# Reading a nanobody interface on a stress-response A/B barrel protein

The nanobody in this tutorial covers a charged helical stretch and the neighboring strand of its target, a stress-response A/B barrel domain-containing protein. The helical part presents acidic and basic side chains, while the strand offers backbone groups and nonpolar surface. All structures and outcomes here are computed, and none is measured.

Target sequence: MPTSTGPHLVHCVYFRLKDRTEANVTALVDACKQYLNVQAGILYFAAGRLAKDLNRAVNVQDWDVALTIVFVDSAHHDAYQDDPTHQRFIDENRETWDSVRVFDSLVDPA

Starting nanobody: QWQLVESGGGLVQAGGSLRLSCTASGFTVSDNRMGWYRQTAGNEREWVAVIRKDGSTSYADSVKGRFTISRDNAKNTVYLQMNSLKPEDTAVYYCAALDVYLTGNIFIFKTYWGQGTPVTVSS

Numbering is sequential along each chain and follows no antibody scheme. Each design is built on and compared with the best so far, called the working design.

## L98F/D99R

Is there any binding benefit from L98F/D99R?

Result: None. The pair is a large predicted liability. In the starting binder's CDR3, L98 rests against target R94, and D99 makes a backbone hydrogen bond with it. The variant has no reliable pose. Extra bulk and a positive charge beside a target arginine could each be responsible.

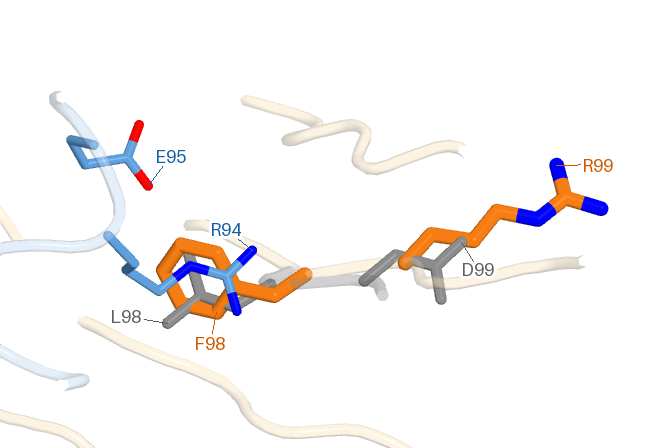
Binder changes L98F/D99R near target R94 and E95, with old side chains gray, new ones orange and target residues blue. The close-ups each come from a single predicted structure, whose polar contacts are dashed; some don't hold up in repeat predictions, and the text doesn't count them.

## R33L/N105R

Does R33L/N105R leave binding unchanged?

Result: No, predicted binding falls sharply. Binder R33, in CDR1, hydrogen-bonds to target Q87 and forms a salt bridge with target D91. Binder N105, in CDR3, only grazes target R101. The variant's placement is uncertain, but leucine cannot make those polar contacts, and the added arginine may repel target R101.

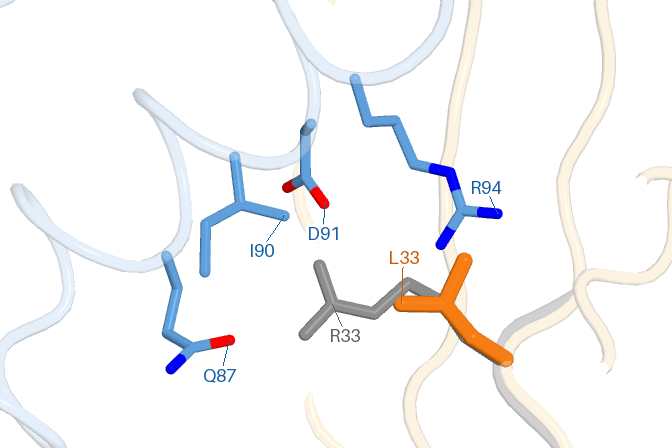
Binder change R33L near target Q87, D91 and R94.

## N105E/F109W

Is N105E/F109W tolerated without loss of affinity?

Result: No, much of the predicted affinity is lost. Binder F109, in CDR3, nestles against target R94, W97 and V100. No dependable pose emerges for the variant. Glutamate could in principle complement target R101, so suspicion falls on the larger tryptophan ring.

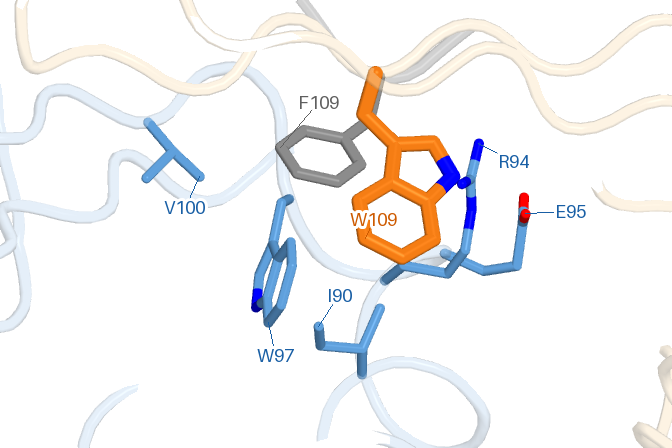
Binder change F109W among target R94, W97 and V100.

## N105S/F109Y

Is N105S/F109Y likely to be harmful to binding?

Result: Yes, it is predicted to be very harmful. Serine trims a peripheral binder residue, while tyrosine adds a hydroxyl to the ring lying against target W97 and V100. Burying that hydroxyl without a partner could be costly, though there is no trustworthy pose to check.

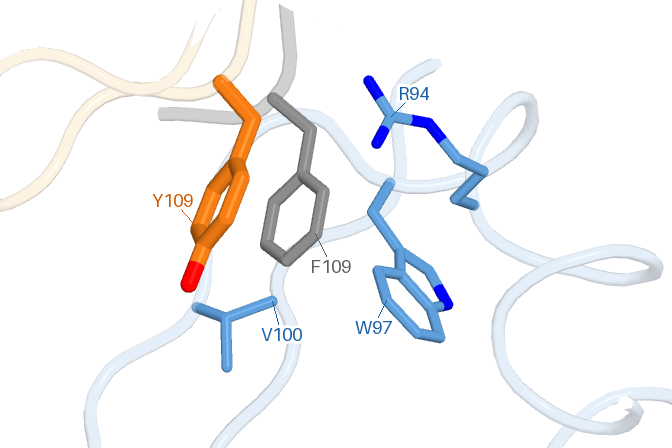
Binder change F109Y beside target R94, W97 and V100.

## V100I/I108D

So if we introduce V100I/I108D, does binding go down?

Result: Yes, predicted binding drops steeply. Both CDR3 residues start with faint contacts, binder V100 with target R94 and binder I108 with target D98 and S99. The new contacts are unresolved. Aspartate may be repelled by target D98, or either change may disturb the loop.

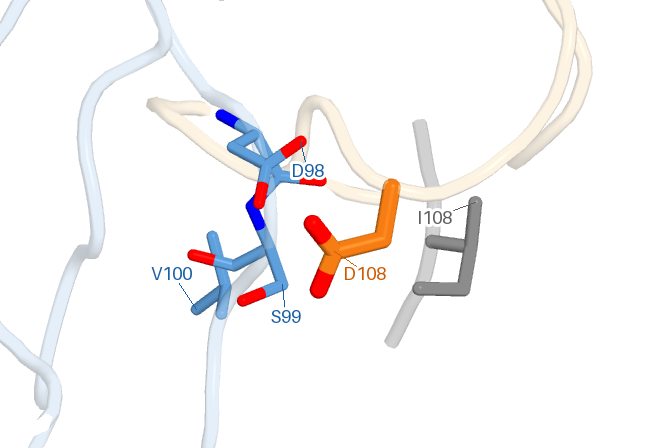
Binder change I108D near target D98, S99 and V100.

## R33P

Does R33P bring any binding benefit?

Result: None. Even alone, it is a severe liability in the prediction. Proline cannot reproduce the binder arginine's bonds to target Q87 and D91, and it constrains the CDR1 backbone. Either effect could explain why the variant finds no convincing position on the target.

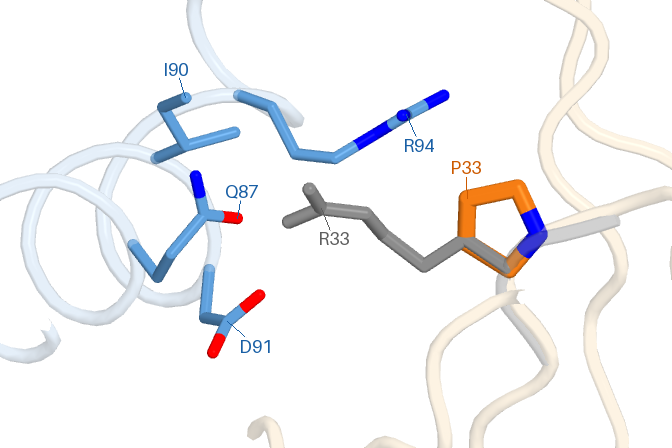
Binder change R33P near target Q87, D91 and R94.

## L98D/F107V

Does binding stay the same with L98D/F107V?

Result: No, computed binding goes down. Binder F107, in CDR3, pairs its backbone with target V100 and lays its ring against target V100 and V102. Valine offers less surface there, while aspartate replaces the binder leucine touching target R94. Lost nonpolar contact is a plausible cause, although the variant's pose is uncertain.

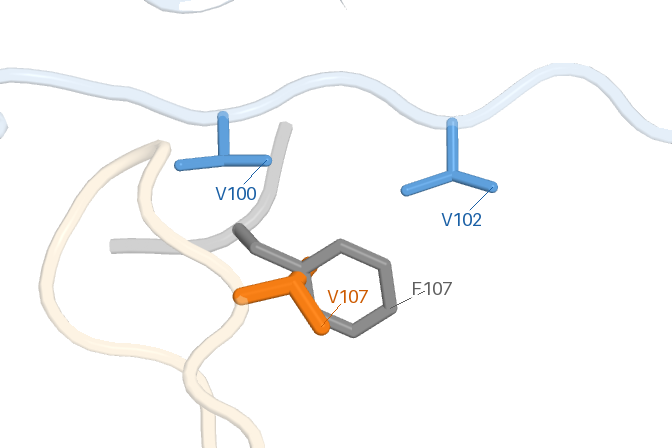
Binder change F107V beside target V100 and V102.

## L98I

Can the binder take L98I without losing affinity?

Result: No, modelled affinity suffers a large loss. The leucine against target R94 becomes an isomer that branches closer to the backbone, and the complex is no longer reliably placed. This suggests that shape matters here as well as hydrophobicity.

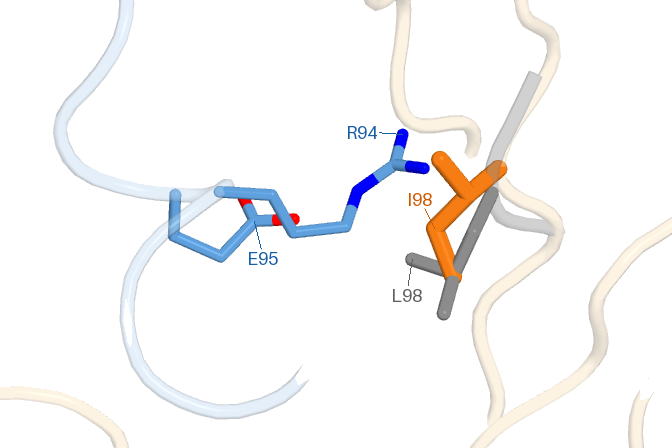
Binder change L98I beside target R94 and E95.

## V100T

Is V100T likely to harm binding?

Result: No, it is predicted to help. Binder residue 100 only brushes target R94 before and after, so the contacts do not explain the gain. Threonine resembles valine in shape, and its hydroxyl may better suit these polar surroundings. V100T enters the working design.

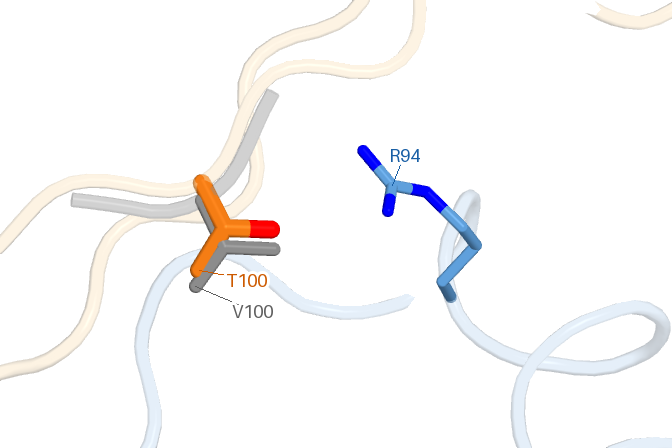
Binder change V100T near target R94.

## S58H/F107W

If we now introduce S58H/F107W, does binding go down?

Result: No, predicted binding goes up. In CDR2, binder S58 scarcely reaches target D91, whereas histidine hydrogen-bonds to it and lies against target R88, D91 and E92. Binder W107 keeps the backbone pairing and packing with target V100 but gives up target V102.

Elsewhere, binder F109 gains a backbone hydrogen bond with target D98, and binder T111 loses its hydrogen bond to target E95. Fuller coverage of the helix may contribute, but neither change is tested alone. Both are carried forward.

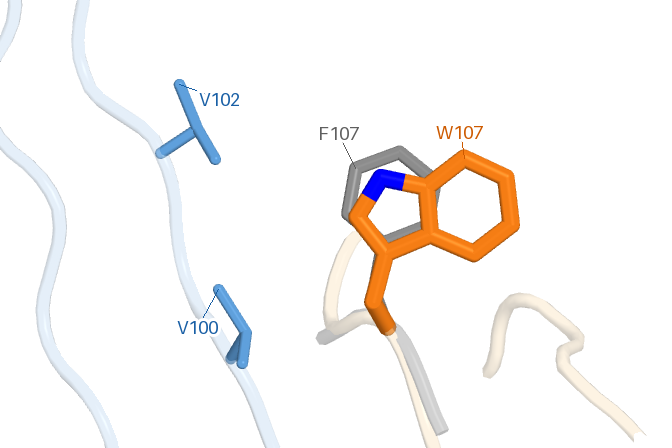
Binder change F107W beside target V100 and V102.

## H58R/L98H

Is any binding gained from H58R/L98H?

Result: None. The prediction shows a major liability. Arginine might suit target D91 and E92, but the binder histidine it replaces also touches positively charged target R88. L98H puts a polar ring where binder leucine lightly meets target R94. Without a settled pose, either remains suspect.

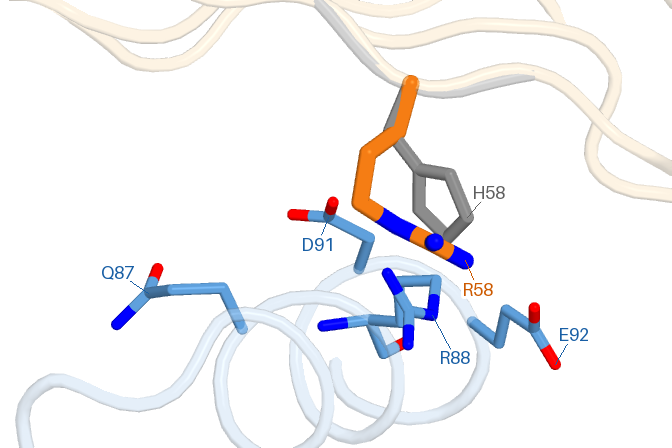
Binder change H58R near target R88, D91 and E92.

## V50F/W107L

Does V50F/W107L leave binding unchanged?

Result: No, binding is predicted to weaken. Binder L107 retains the backbone bond to target V100 but loses tryptophan's packing against it. In CDR2, binder F50 touches target D91 as valine does, while framework residue W47 loses that contact. The larger ring apparently fails to offset the lost packing.

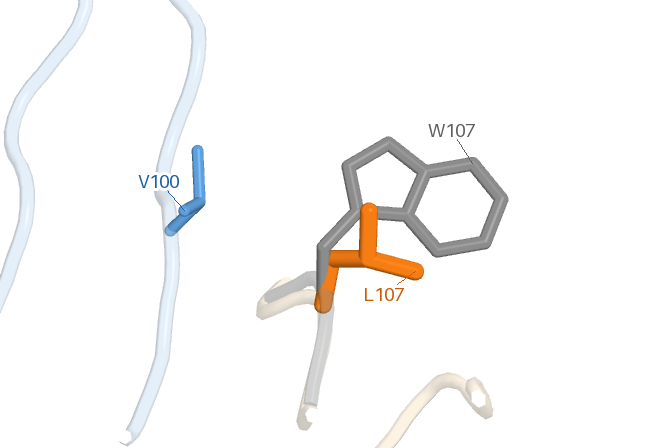
Binder change W107L beside target V100.

## I108P/F109W

Is I108P/F109W tolerated with affinity intact?

Result: No, expected affinity falls a long way. In the working design, binder I108 skims the target strand, while F109 bonds to the backbone of target D98 and contacts target R94, W97, S99 and V100. The variant has no clear pose. Proline may distort the pairing, and tryptophan may again be too large.

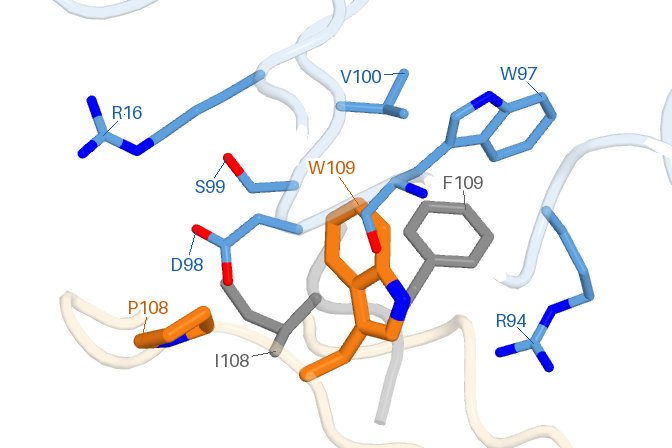
Binder changes I108P/F109W near target R94, W97, D98, S99 and V100.

## R33Y/T103R

Should we expect R33Y/T103R to harm binding?

Result: No, the predicted benefit is large. Binder Y33 gives up arginine's salt bridge to target D91 but still hydrogen-bonds to target Q87 and leans on target R94. A neutral ring may be a better neighbor for that arginine than another positive charge. Binder position 103, in CDR3, has no lasting target contact before or after, though an indirect contribution remains possible.

Binder R52 now touches target Q87, binder H58 adds a hydrogen bond to target E92, and binder L98 reaches target E95, while binder W47 leaves target D91. Both changes join the working design.

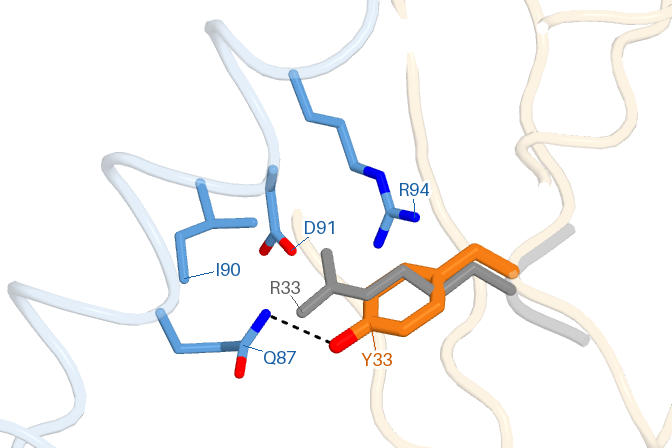
Binder change R33Y near target Q87, D91 and R94.

## Y33N/I106V

So if we make Y33N/I106V, does binding drop?

Result: Yes, it drops in the prediction. Binder N33 seems too short to keep tyrosine's contacts with target Q87 and R94. In CDR3, binder V106 still meets target R101 and adds target S99. Other contacts shift, including new backbone hydrogen bonds to target R94, but binder F109 and T111 lose their bonds to target D98 and K18, respectively.

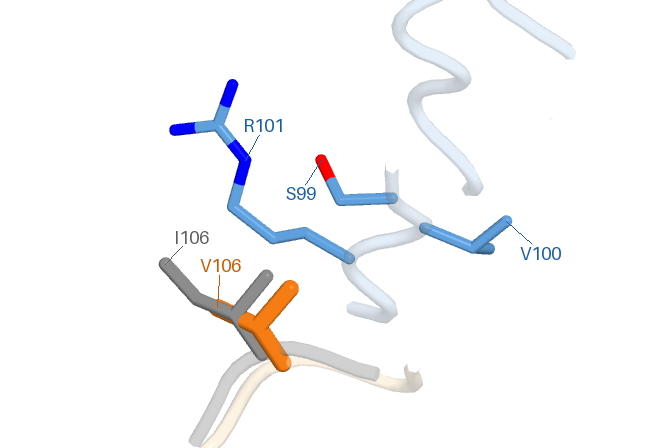
Binder change I106V beside target S99, V100 and R101.

## R52Q/H58E

Is there any binding benefit from R52Q/H58E?

Result: None. These CDR2 changes carry a heavy predicted cost. Glutamine cannot keep binder R52's salt bridge to target D91, and glutamate replaces the histidine bonded to target D91 and E92. The new pose is unreliable, but charge repulsion is a reasonable inference.

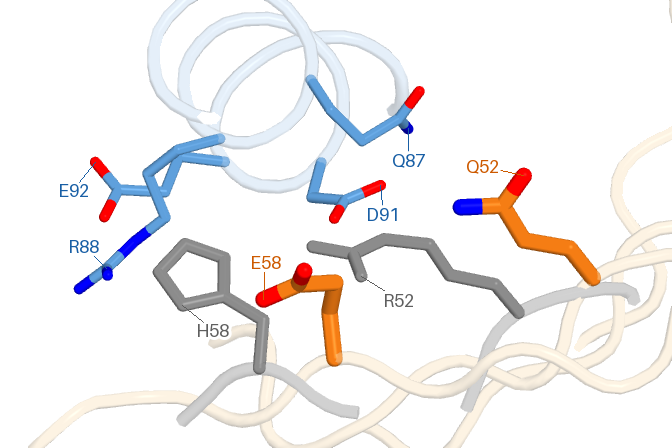
Binder changes R52Q/H58E near target Q87, R88, D91 and E92.

## H58D/T111H

Is binding unaffected by H58D/T111H?

Result: No, modelled binding declines greatly. H58D again aims an acid at target D91 and E92. In CDR3, binder T111 hydrogen-bonds to target K18 and touches target E95, where histidine may fit poorly. Both explanations are tentative because the variant's contacts are unresolved.

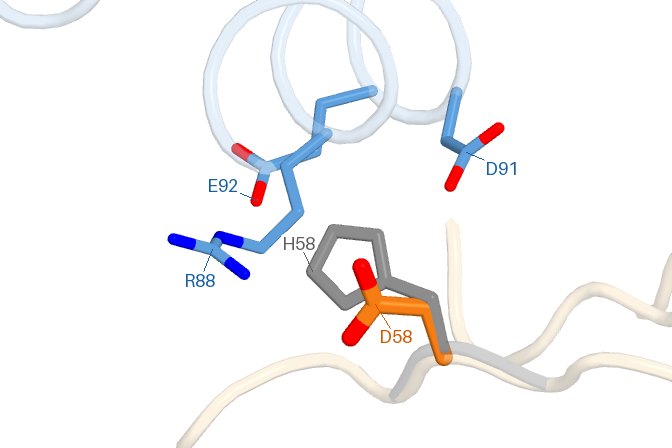
Binder change H58D near target R88, D91 and E92.

## F109M/T111L

Is F109M/T111L tolerated without loss of affinity?

Result: No, predicted affinity is far lower. Flexible methionine replaces the binder ring seated against target R94, W97, D98 and V100, and leucine lacks threonine's hydroxyl near target K18. Either loss could matter, and no credible pose distinguishes them.

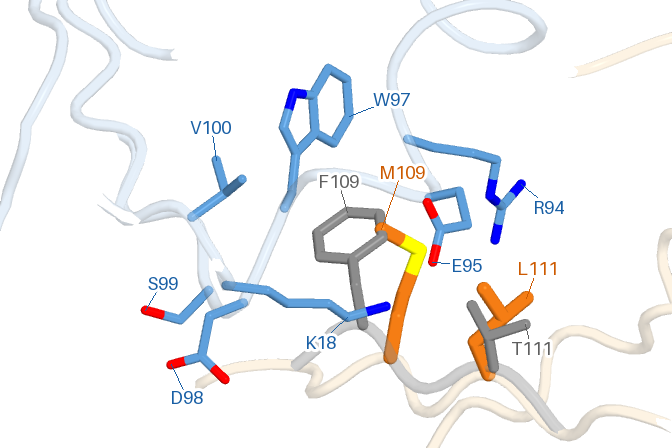
Binder changes F109M/T111L near target K18, R94, E95, W97 and V100.

## The overall best design

The best design carries R33Y/S58H/V100T/T103R/F107W. It is predicted to bind far better than the start, and its interface is modelled with confidence.

Final sequence: QWQLVESGGGLVQAGGSLRLSCTASGFTVSDNYMGWYRQTAGNEREWVAVIRKDGSTHYADSVKGRFTISRDNAKNTVYLQMNSLKPEDTAVYYCAALDTYLRGNIWIFKTYWGQGTPVTVSS

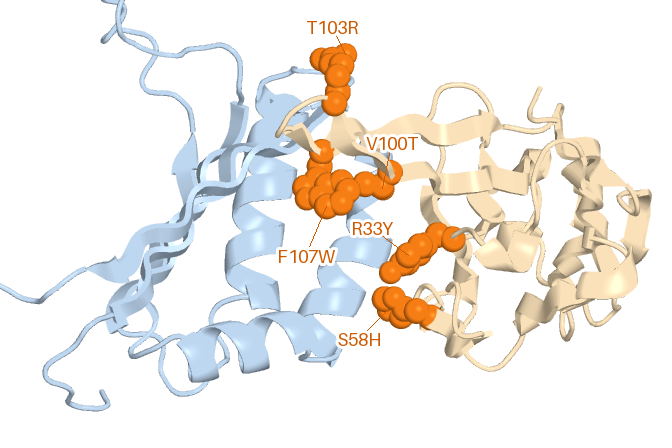
The whole final complex, with the target pale blue, the binder pale orange and side chains that differ from the start as orange spheres.

## What this target wants from a binder

Along the helix, the predictions favor a binder side chain at 33 that can reach and hydrogen-bond to target Q87, with tyrosine in the best design. Binder R52 supplies a positive charge for target D91, and binder H58 bonds to target D91 and E92. Beside target R94, single changes support binder leucine over isoleucine at 98 and threonine over valine at 100, which hydrogen-bonds to that arginine in the final model. Binder T111 links target K18 and E95. The framework aromatics Y37, W47 and W113 cover target E92 and E95, though they are never varied.

Along the strand, the predictions favor backbone pairing from binder 107 and 109 to target V100 and D98, with an aromatic residue at 107 and phenylalanine at 109.

They disfavor proline at binder 33 and every tested replacement of binder L98 or F109. Designs with an acid or arginine at binder 58, a smaller aliphatic residue at 107, aspartate or proline at 108, or more bulk at 111 also fare worse. Most of these warnings come from paired changes, so they are less certain than those against R33P and L98I.